The target is a PpiC domain-containing protein from Bacillota, possibly a single domain of a larger chain. Its binding site combines strand residues His38, Leu40, Leu79 and His114, helical Pro71 and Phe91, and loops carrying Ala69, Gly85 to Val88, Gln110 and Phe111.

Target sequence: MAFKKALECDEATDEELKNYYNEFKDEFSEPESRSASHILVDNEAKAKDIKAKIDKGEDFASLAKEHSACPSKANGGDLGTFHRGQMVKEFDDKVFSMNIGEISEPVKTQFGYHIIKLNKINEAKNKSFDEVKDEVRAHVMQIKQMNAFKKVIDSLKDKYKPEIFV

The binder is a nanobody, numbered sequentially along its chain rather than by an antibody scheme. Every mutation is in the binder.

Starting sequence: QVQLVESGGGLVQAGDSLRLSCAASGLTSSIDVMGWFRQAPGREREFVASIDLDGDTTYGTDSVKGRFAISRDNAKNTMYLQMNSLKPEDTAVYYCAAAKNLLMLPRGGYWGQGTQVTVSS

In silico complex, binder last:
């Protein structure tokens, strides 16, 4: 009874939550990401032909549906959003060097040759306090519970003198 | 938690067939693609084939295309690789992988422990 009651701690206040968030804001950061589409083909000559068609104004998504060997062809070649280091190396390196709306030259990977369209750049940013408030509360409560536990342990050490255990 | 377990490997002779299985558990809605890679001794890991939730497939080199067929059983969460007309150069450890999309399989995917396939001449 008394030991369990001594481990209880008060709920975190909004001030405690905001102080934790401001001190550890980088732990709530979102890393940079890109959104891109691609067309995957098995040889460089076909990739160059597709690039030339896109440069002449043919629709990227239509060419992906017709020619791509990747399942993403069903959605016009759309790969969604991803972070640096998630994609196969050559693709990843190229995508993170591109400008929005750029159509790449052929990029070789272990899957074949890719024509890449960069759709969106998301810069690294910190999430707002409101977005992560529940996560912040969990961290603060864990700290408060550990501090309550430490006070109990320190109290027991003072009462029973440590030399008994050395 | 995503777990992938390969089975069906073994020792066979050139010209034989094998079917590899990959039993998956803990798959989330964010995992759309499963695939097979292989690694022969002293070589880099090589993409073999992939299949998405809709059954769309991608195959690696021409030497694999036409001899191997990837399939999946969504009810059992199991992916298969049917390997026909096996050659000594198909000897490798075969790995099951799963990821959000094809391009994430090599670096951003989940991996099984592998199953050995040995093809004697």
């Amino acid at each position: 009874m008394a030991f369990k009651k001594a481990l209880e701690c008060d709920e975190a206040t909004d001030e405690e939550l905001k102080n934790y968030y401001n001190e550890f804001k980088d732990e709530f950061s979102e890393p940079e990401s890109r959104s891109a589409s691609h067309i995957l083909v098995d040889n460089e000559a076909k990739a160059k032909d597709i690039k030339a068609k896109i440069d002449k104004g043919e629709d990227f998504a239509s060419l992906a549906k017709e020619h791509s060997a990747c399942p993403s062809k069903a959605n016009g070649g759309d790969l969604g959003t991803f972070h640096r280091g998630q994609m196969v190396k050559e693709f990843d390196d190229k995508v993170f060097s591109m400008n929005i709306g750029e159509i790449s030259e052929p990029v070789k990977t272990q899957f074949g040759y890719h024509i890449i369209k960069l759709n969106k750049i998301n810069e690294a940013k910190n999430k707002s306090f409101d977005e992560v408030k529940d996560e912040v509360r969990a961290h603060v409560m864990q700290i408060k519970q550990m501090n309550a536990f430490k006070k109990v342990i320190d109290s027991l050490k003072d009462k029973y003198k440590p030399e008994i255990f050395v | 938690q995503v777990q992938l377990v390969e089975s069906g490997g073994g020792l066979v002779q050139a010209g034989d067939s094998l079917r590899l299985s990959c039993a998956a558990s803990g798959l989330t809605s964010s995992i759309d693609v499963m695939g097979w890679f292989r690694q022969a001794p002293g070589r880099e890991r090589e993409f073999v084939a992939s299949i998405d939730l809709d059954g769309d497939t991608t195959y690696g080199t021409d030497s694999v295309k036409g001899r191997f067929a990837i399939s999946r059983d969504n009810a059992k969460n199991t992916m298969y690789l049917q390997m026909n007309s096996l050659k000594p150069e198909d000897t490798a450890v075969y790995y099951c992988a799963a990821a959000k999309n094809l391009l994430m399989l090599p670096r951003g995917g989940y991996w099984g422990q592998g199953t050995q396939v040995t093809v004697s001449s």

All structures and binding changes here are computed, and none is confirmed by measurement. Each variant is built on and compared with the running best, initially the starting design.

Q: Ser29 in CDR1 has no lasting target contact, and Gly108 in CDR3 only grazes target Gln86. Does mutating Ser29 to Phe and Gly108 to Ser improve predicted binding?

A: Yes, an improvement, and this becomes the running best. Ser108 hydrogen-bonds to the backbone of target Gln86, while Phe29 makes no steady contact. The new bond is a plausible cause, but neither mutation is tested alone.

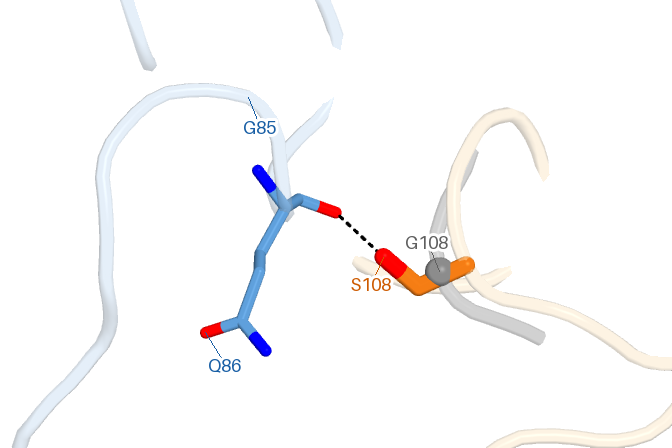
Gly108 to Ser beside target Gly85 and Gln86, with the old side chain in gray, the new in orange and target residues in blue. In every panel, a dashed line is a polar contact in that particular model; the discussion ignores those that don't recur across predictions.

Q: Asn101 in CDR3 brushes target Leu79 and Met87. Is Asn101 to Arg predicted to improve on the running best?

A: No, a step backward. Arg101 hydrogen-bonds to the backbone of target Leu79, but binder Leu103 loses its packing against that residue. The bond may not repay the cost of fitting a long, charged side chain beside a hydrophobic patch.

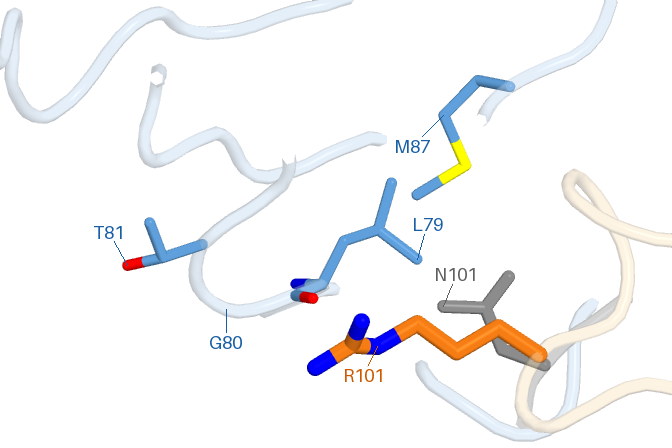
Asn101 to Arg near target Leu79, Gly80, Thr81 and Met87.

Q: In CDR3, Leu103 nestles among target His38, Leu79, Met87, Phe91, Phe111 and His114, with a backbone-to-backbone hydrogen bond to Val88. Pro106 rests on target Val88 and Phe111. Suppose Leu103 to Ile and Pro106 to Thr are introduced. What happens to binding?

A: It is predicted to weaken greatly. Ile103 keeps the backbone bond but loses target His114, and Thr106 trades hydrophobic packing for a hydrogen bond to target Gln110. Added contacts from binder Phe37, Arg107 and Ser108 do not compensate. Isoleucine's branching near the backbone and the loss of proline's ring could both contribute.

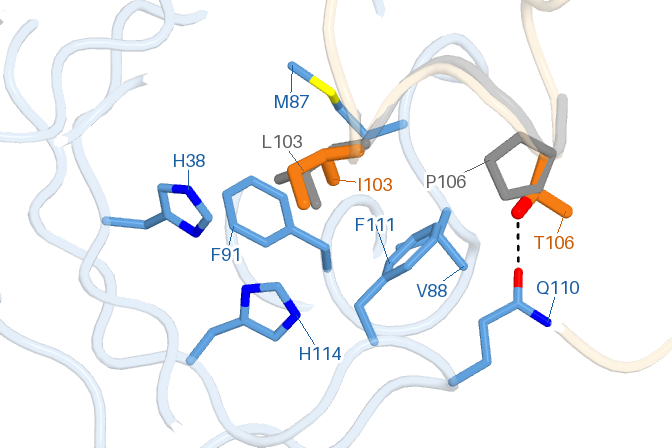
Leu103 to Ile and Pro106 to Thr among target His38, Val88, Gln110, Phe111 and His114.

Q: With Leu103 in that same pocket, lined by target His38, Met87 and Phe91, does Leu103 to Phe improve predicted binding?

A: No, a large regression. No reliable binding arrangement emerges, so contacts cannot explain it. A rigid ring may be harder to seat here than leucine.

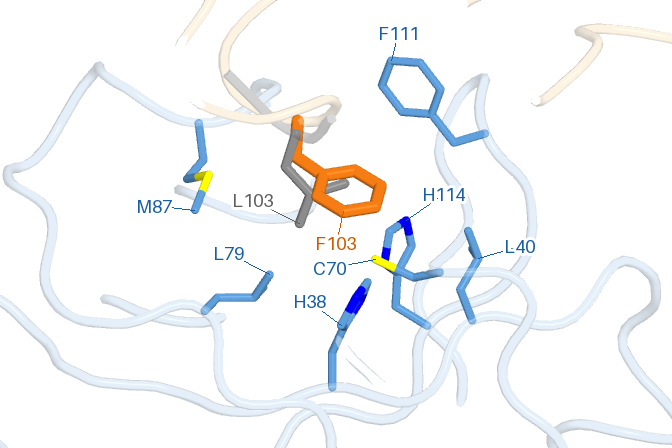
Leu103 to Phe with target His38, Leu40, Leu79, Met87, Phe111 and His114.

Q: Ala99 in CDR3 makes no steady contact with the target. Is Ala99 to Gly expected to beat the running best?

A: Yes, an improvement, and it is carried forward. Gly99 also stays off the target, but framework Phe37 now packs against target Phe111. Removing a methyl group may let CDR3 settle differently.

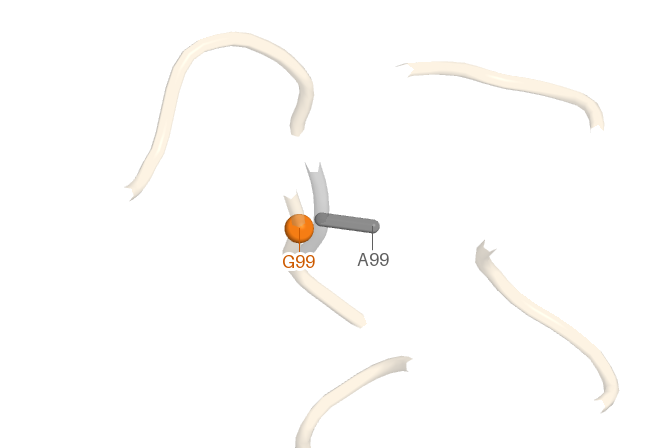
Ala99 to Gly, with no target residue close enough to draw.

Q: Val33 in CDR1 likewise has no lasting target contact. Suppose Val33 to Ala is introduced. What happens to binding?

A: Little change is predicted, and Val33 stays. Ala33 does not engage the target either, so the extra bulk seems to matter little.

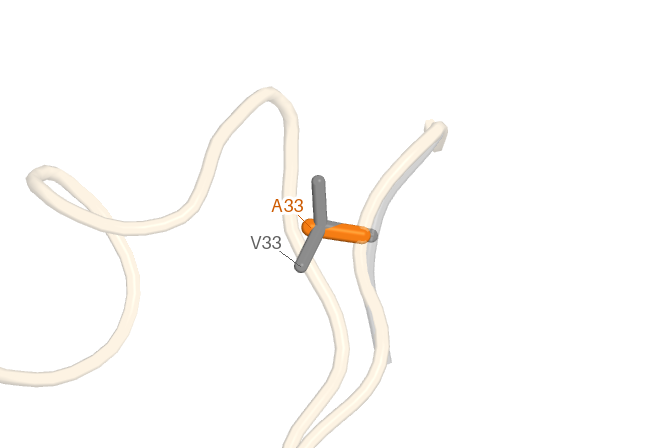
Val33 to Ala, with no target residue within drawing range.

Q: Leu103 occupies its pocket, while Arg107 in CDR3 hydrogen-bonds to the backbone of target Gly85 and Met87 and lies against Gly85, Val88 and Lys89. Does mutating Leu103 to Val and Arg107 to Trp improve predicted binding?

A: No, a large regression, and the model cannot place the binder with confidence. Valine may underfill the pocket, and tryptophan lacks arginine's array of hydrogen-bond donors, but their effects cannot be separated.

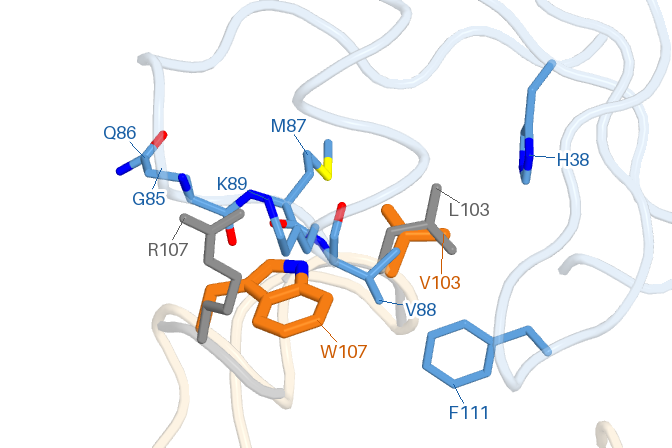
Leu103 to Val and Arg107 to Trp, laid onto the earlier design's pose, near target His38, Gly85, Met87, Val88 and Lys89.

Q: Asp52 in CDR2 lies against target Pro71, and Leu103 contacts target His38, Met87, Phe91, Phe111 and His114. Are Asp52 to Gln and Leu103 to Ile together predicted to improve on the running best?

A: No, a step backward. Gln52 still meets target Pro71, and Ile103 keeps leucine's contacts while adding packing on target Val88. The contacts do not explain the decline, though both variants carrying Ile103 fare worse, hinting that shape matters.

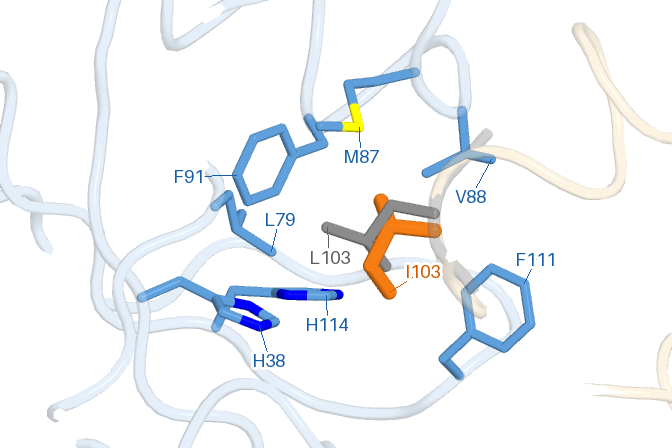
Leu103 to Ile among target His38, Met87, Val88, Phe91, Phe111 and His114.

Q: Leu103 touches both histidines and hydrophobic side chains in the target's pocket. Suppose Leu103 to Gln is introduced. What happens to binding?

A: It is expected to weaken sharply. Gln103 retains target His38, His114 and the backbone bond to Val88, but loses Met87, Phe91 and Phe111. A polar amide probably suits these nonpolar walls poorly, and the backbone bond alone appears insufficient.

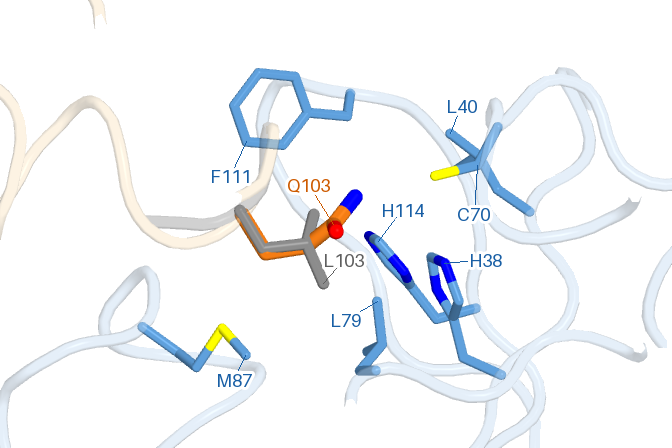
Leu103 to Gln with target His38, Met87, Phe111 and His114.

Q: In CDR3, Leu102 leans on target Phe111, and Met104 on target Gln86 and Met87. Does mutating Leu102 to Tyr and Met104 to Ile improve predicted binding?

A: No, a large regression, with the binder docked differently. Tyr102 lies against target Lys151 and Ser155 and Ile104 against Gln142, with hydrogen bonds involving backbone atoms to target Gln142 and, for Ile104, His139. The move suggests that one or both replacements fit the original site badly.

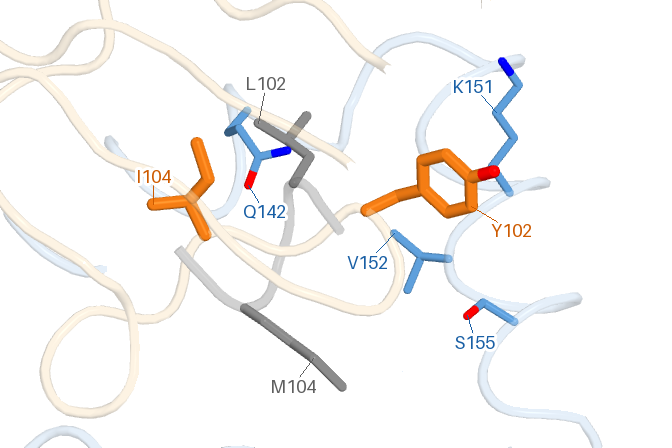
Met104 to Ile and Leu102 to Tyr, with the old binder laid onto the new pose, near target Gln142, Lys151, Val152 and Ser155.

Q: Asp56 in CDR2 rests against target Pro71. Is Asp56 to Gly predicted to improve on the running best?

A: No, roughly equal, so it is not kept. Gly56 only skims target Pro71, suggesting that this contact is worth little.

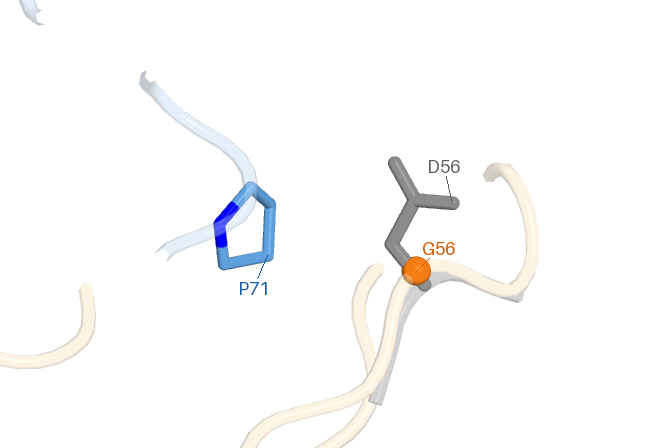
Asp56 to Gly beside target Pro71.

Q: Asp52 touches target Pro71, and Leu102 touches target Phe111. Suppose Asp52 to Leu and Leu102 to Asn are introduced. What happens to binding?

A: A steep decline is predicted, with no trustworthy model of the complex. A polar asparagine beside the ring of target Phe111 is a plausible liability, but losing the aspartate could matter too.

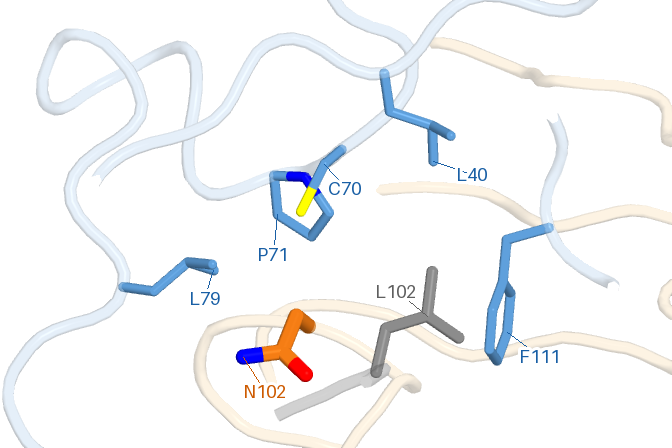
Leu102 to Asn near target Leu40, Cys70, Pro71, Leu79 and Phe111.

Q: Leu103 sits in its pocket, and Ser108 both packs against target Gln86 and hydrogen-bonds to its backbone. Does mutating Leu103 to Phe and Ser108 to Glu improve predicted binding?

A: No; it is neither better nor worse, and the running best stands. Phe103 exchanges target Met87 and Phe91 for Leu40, Cys70 and Leu79, while Glu108 packs against and hydrogen-bonds to target Gln86. Binder Phe37 gains target Gln110, and binder Asp52 loses Pro71. The ring can therefore fit in some settings, perhaps helped by Glu108 or by Gly99, both absent when Phe103 is tried alone.

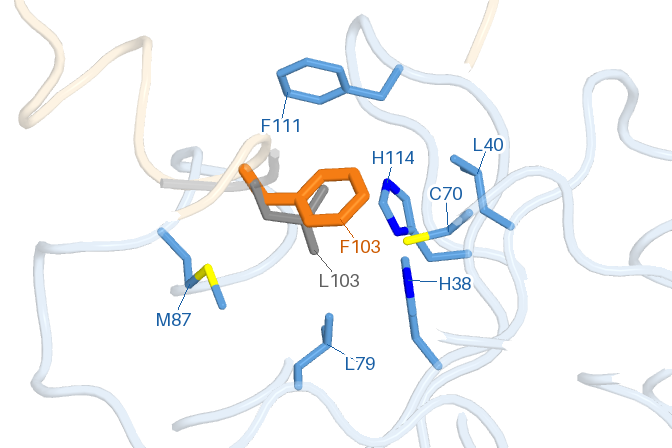
Leu103 to Phe among target His38, Leu40, Cys70, Leu79, Phe111 and His114.

Q: Pro106 packs against target Val88 and Phe111. Is Pro106 to Ala expected to improve on the running best?

A: No, a long step backward. Ala106 only grazes target Gln110 and Phe111. Binder Arg107 gains a salt bridge to target Asp92 and packing on Met87, and binder Leu102 reaches target Cys70, without making up the loss. Proline probably supplies both hydrophobic surface and loop rigidity, consistent with the poor showing of the Thr106 variant.

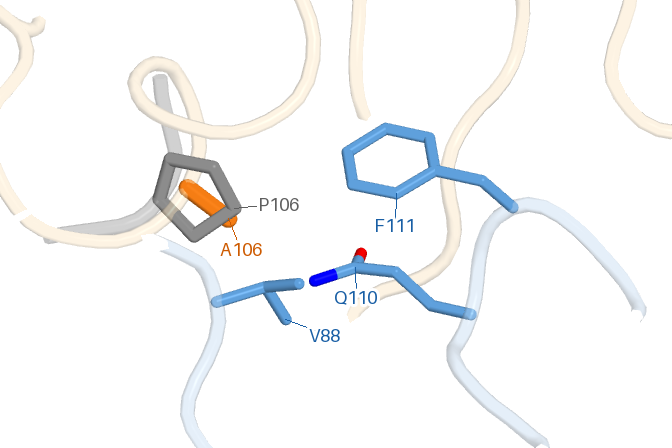
Pro106 to Ala beside target Val88, Gln110 and Phe111.

Q: Thr58 in CDR2 hydrogen-bonds to the backbone of target Ala69, and Leu102 rests on target Phe111. Suppose Thr58 to Ser and Leu102 to Met are introduced. What happens to binding?

A: Probably little, by the prediction, and neither is kept. Ser58 preserves the bond, and Met102 touches target Phe111 and Cys70, though binder Phe47 loses target Gln110. Keeping a hydroxyl at 58 and a flexible hydrophobic chain at 102 seems enough.

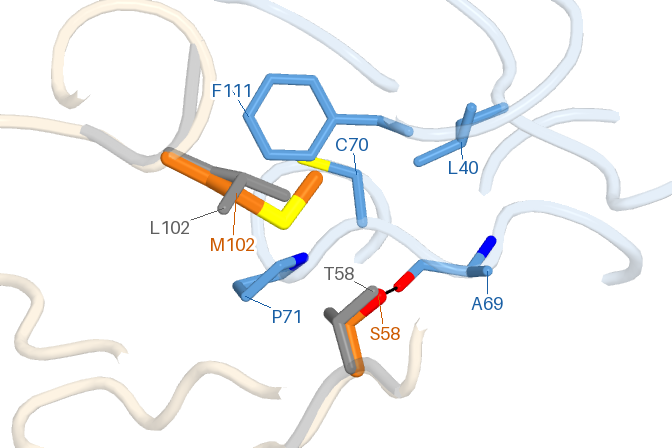
Leu102 to Met and Thr58 to Ser near target Ala69, Cys70 and Phe111.

Q: Asp32 in CDR1 has no steady target contact, and Asp56 touches target Pro71. Does mutating Asp32 to Lys and Asp56 to Gly improve predicted binding?

A: Yes, an improvement, and both join the running best. Neither new residue holds a target contact. Instead, binder Tyr59 now packs against target Leu40 and Ala69 and hydrogen-bonds to the backbone of Phe111, while binder Thr58 loses its bond to Ala69 and Leu103 its packing on Phe111. Because Gly56 alone is neutral, Lys32 appears to matter, by itself or with Gly56, perhaps through altered charge or loop shape.

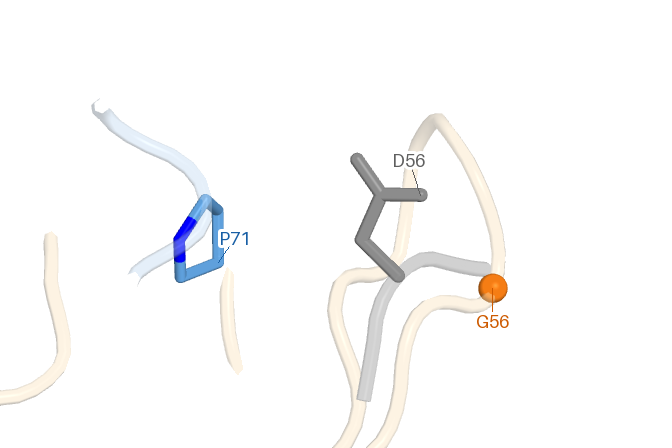
Asp56 to Gly, shown with target Pro71.

Q: Leu103 now contacts target His38, Met87, Val88, Phe91 and His114, and Ser108 bonds to the backbone of target Gln86. Are Leu103 to Phe and Ser108 to Tyr together predicted to improve on the running best?

A: No, a large step backward. Phe103 reaches target Leu40, Cys70, Leu79 and Phe111 but gives up packing on Val88 and Phe91. Tyr108 lies against target Gln86 without a hydrogen bond. That missing bond may matter, since the one Phe103 variant that holds level has one from Glu108, but the backgrounds also differ.

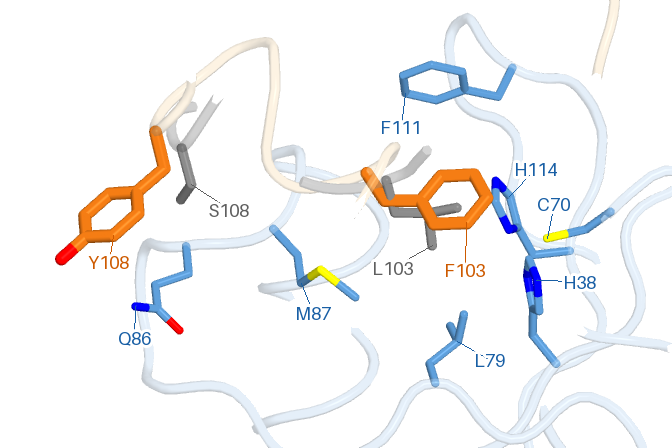
Leu103 to Phe and Ser108 to Tyr with target His38, Leu79, Gln86, Met87 and Phe111.

The overall best design carries Ser29 to Phe, Asp32 to Lys, Asp56 to Gly, Ala99 to Gly and Gly108 to Ser. It is predicted to bind far better than the starting design, with a confidently modelled interface.

Final sequence: QVQLVESGGGLVQAGDSLRLSCAASGLTFSIKVMGWFRQAPGREREFVASIDLDGGTTYGTDSVKGRFAISRDNAKNTMYLQMNSLKPEDTAVYYCAAGKNLLMLPRSGYWGQGTQVTVSS

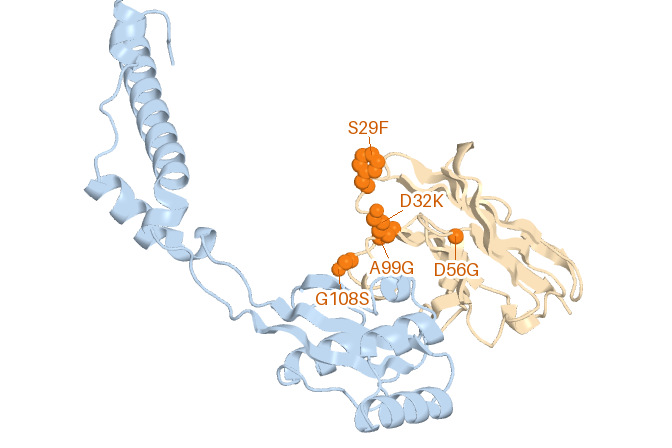
The whole final complex, with the target in pale blue, the binder in pale orange and side chains that differ from the start as orange spheres.

For this target, the predictions favor a hydrophobic CDR3 tip held by hydrogen bonds to the target's backbone. Leucine suits binder position 103, packed among target His38, Met87, Phe91 and His114 and backbone-bonded to Val88; no replacement variant does better. Position 106 favors proline against target Val88 and Phe111, and position 102 accepts leucine or methionine against Phe111. Binder Met104, Arg107 and Ser108 grip the target's Gly85 to Lys89 stretch, where hydrogen-bonding side chains at 107 and 108 appear useful.

Around this core, binder Phe37, Phe47 and Tyr59 gather on target Phe111, and binder Asp52 meets target Pro71. Binder Lys65 forms a salt bridge with target Asp42, although binder Asp62 brings a like charge close by; neither position is tested.

The predictions disfavor glutamine at 103, alanine at 106 and arginine at 101, and they caution against β-branched or aromatic residues at 103. The modelled gains come from mutations around the core that leave its side chains in place, and most of the retained residues have no steady contact with the target at all.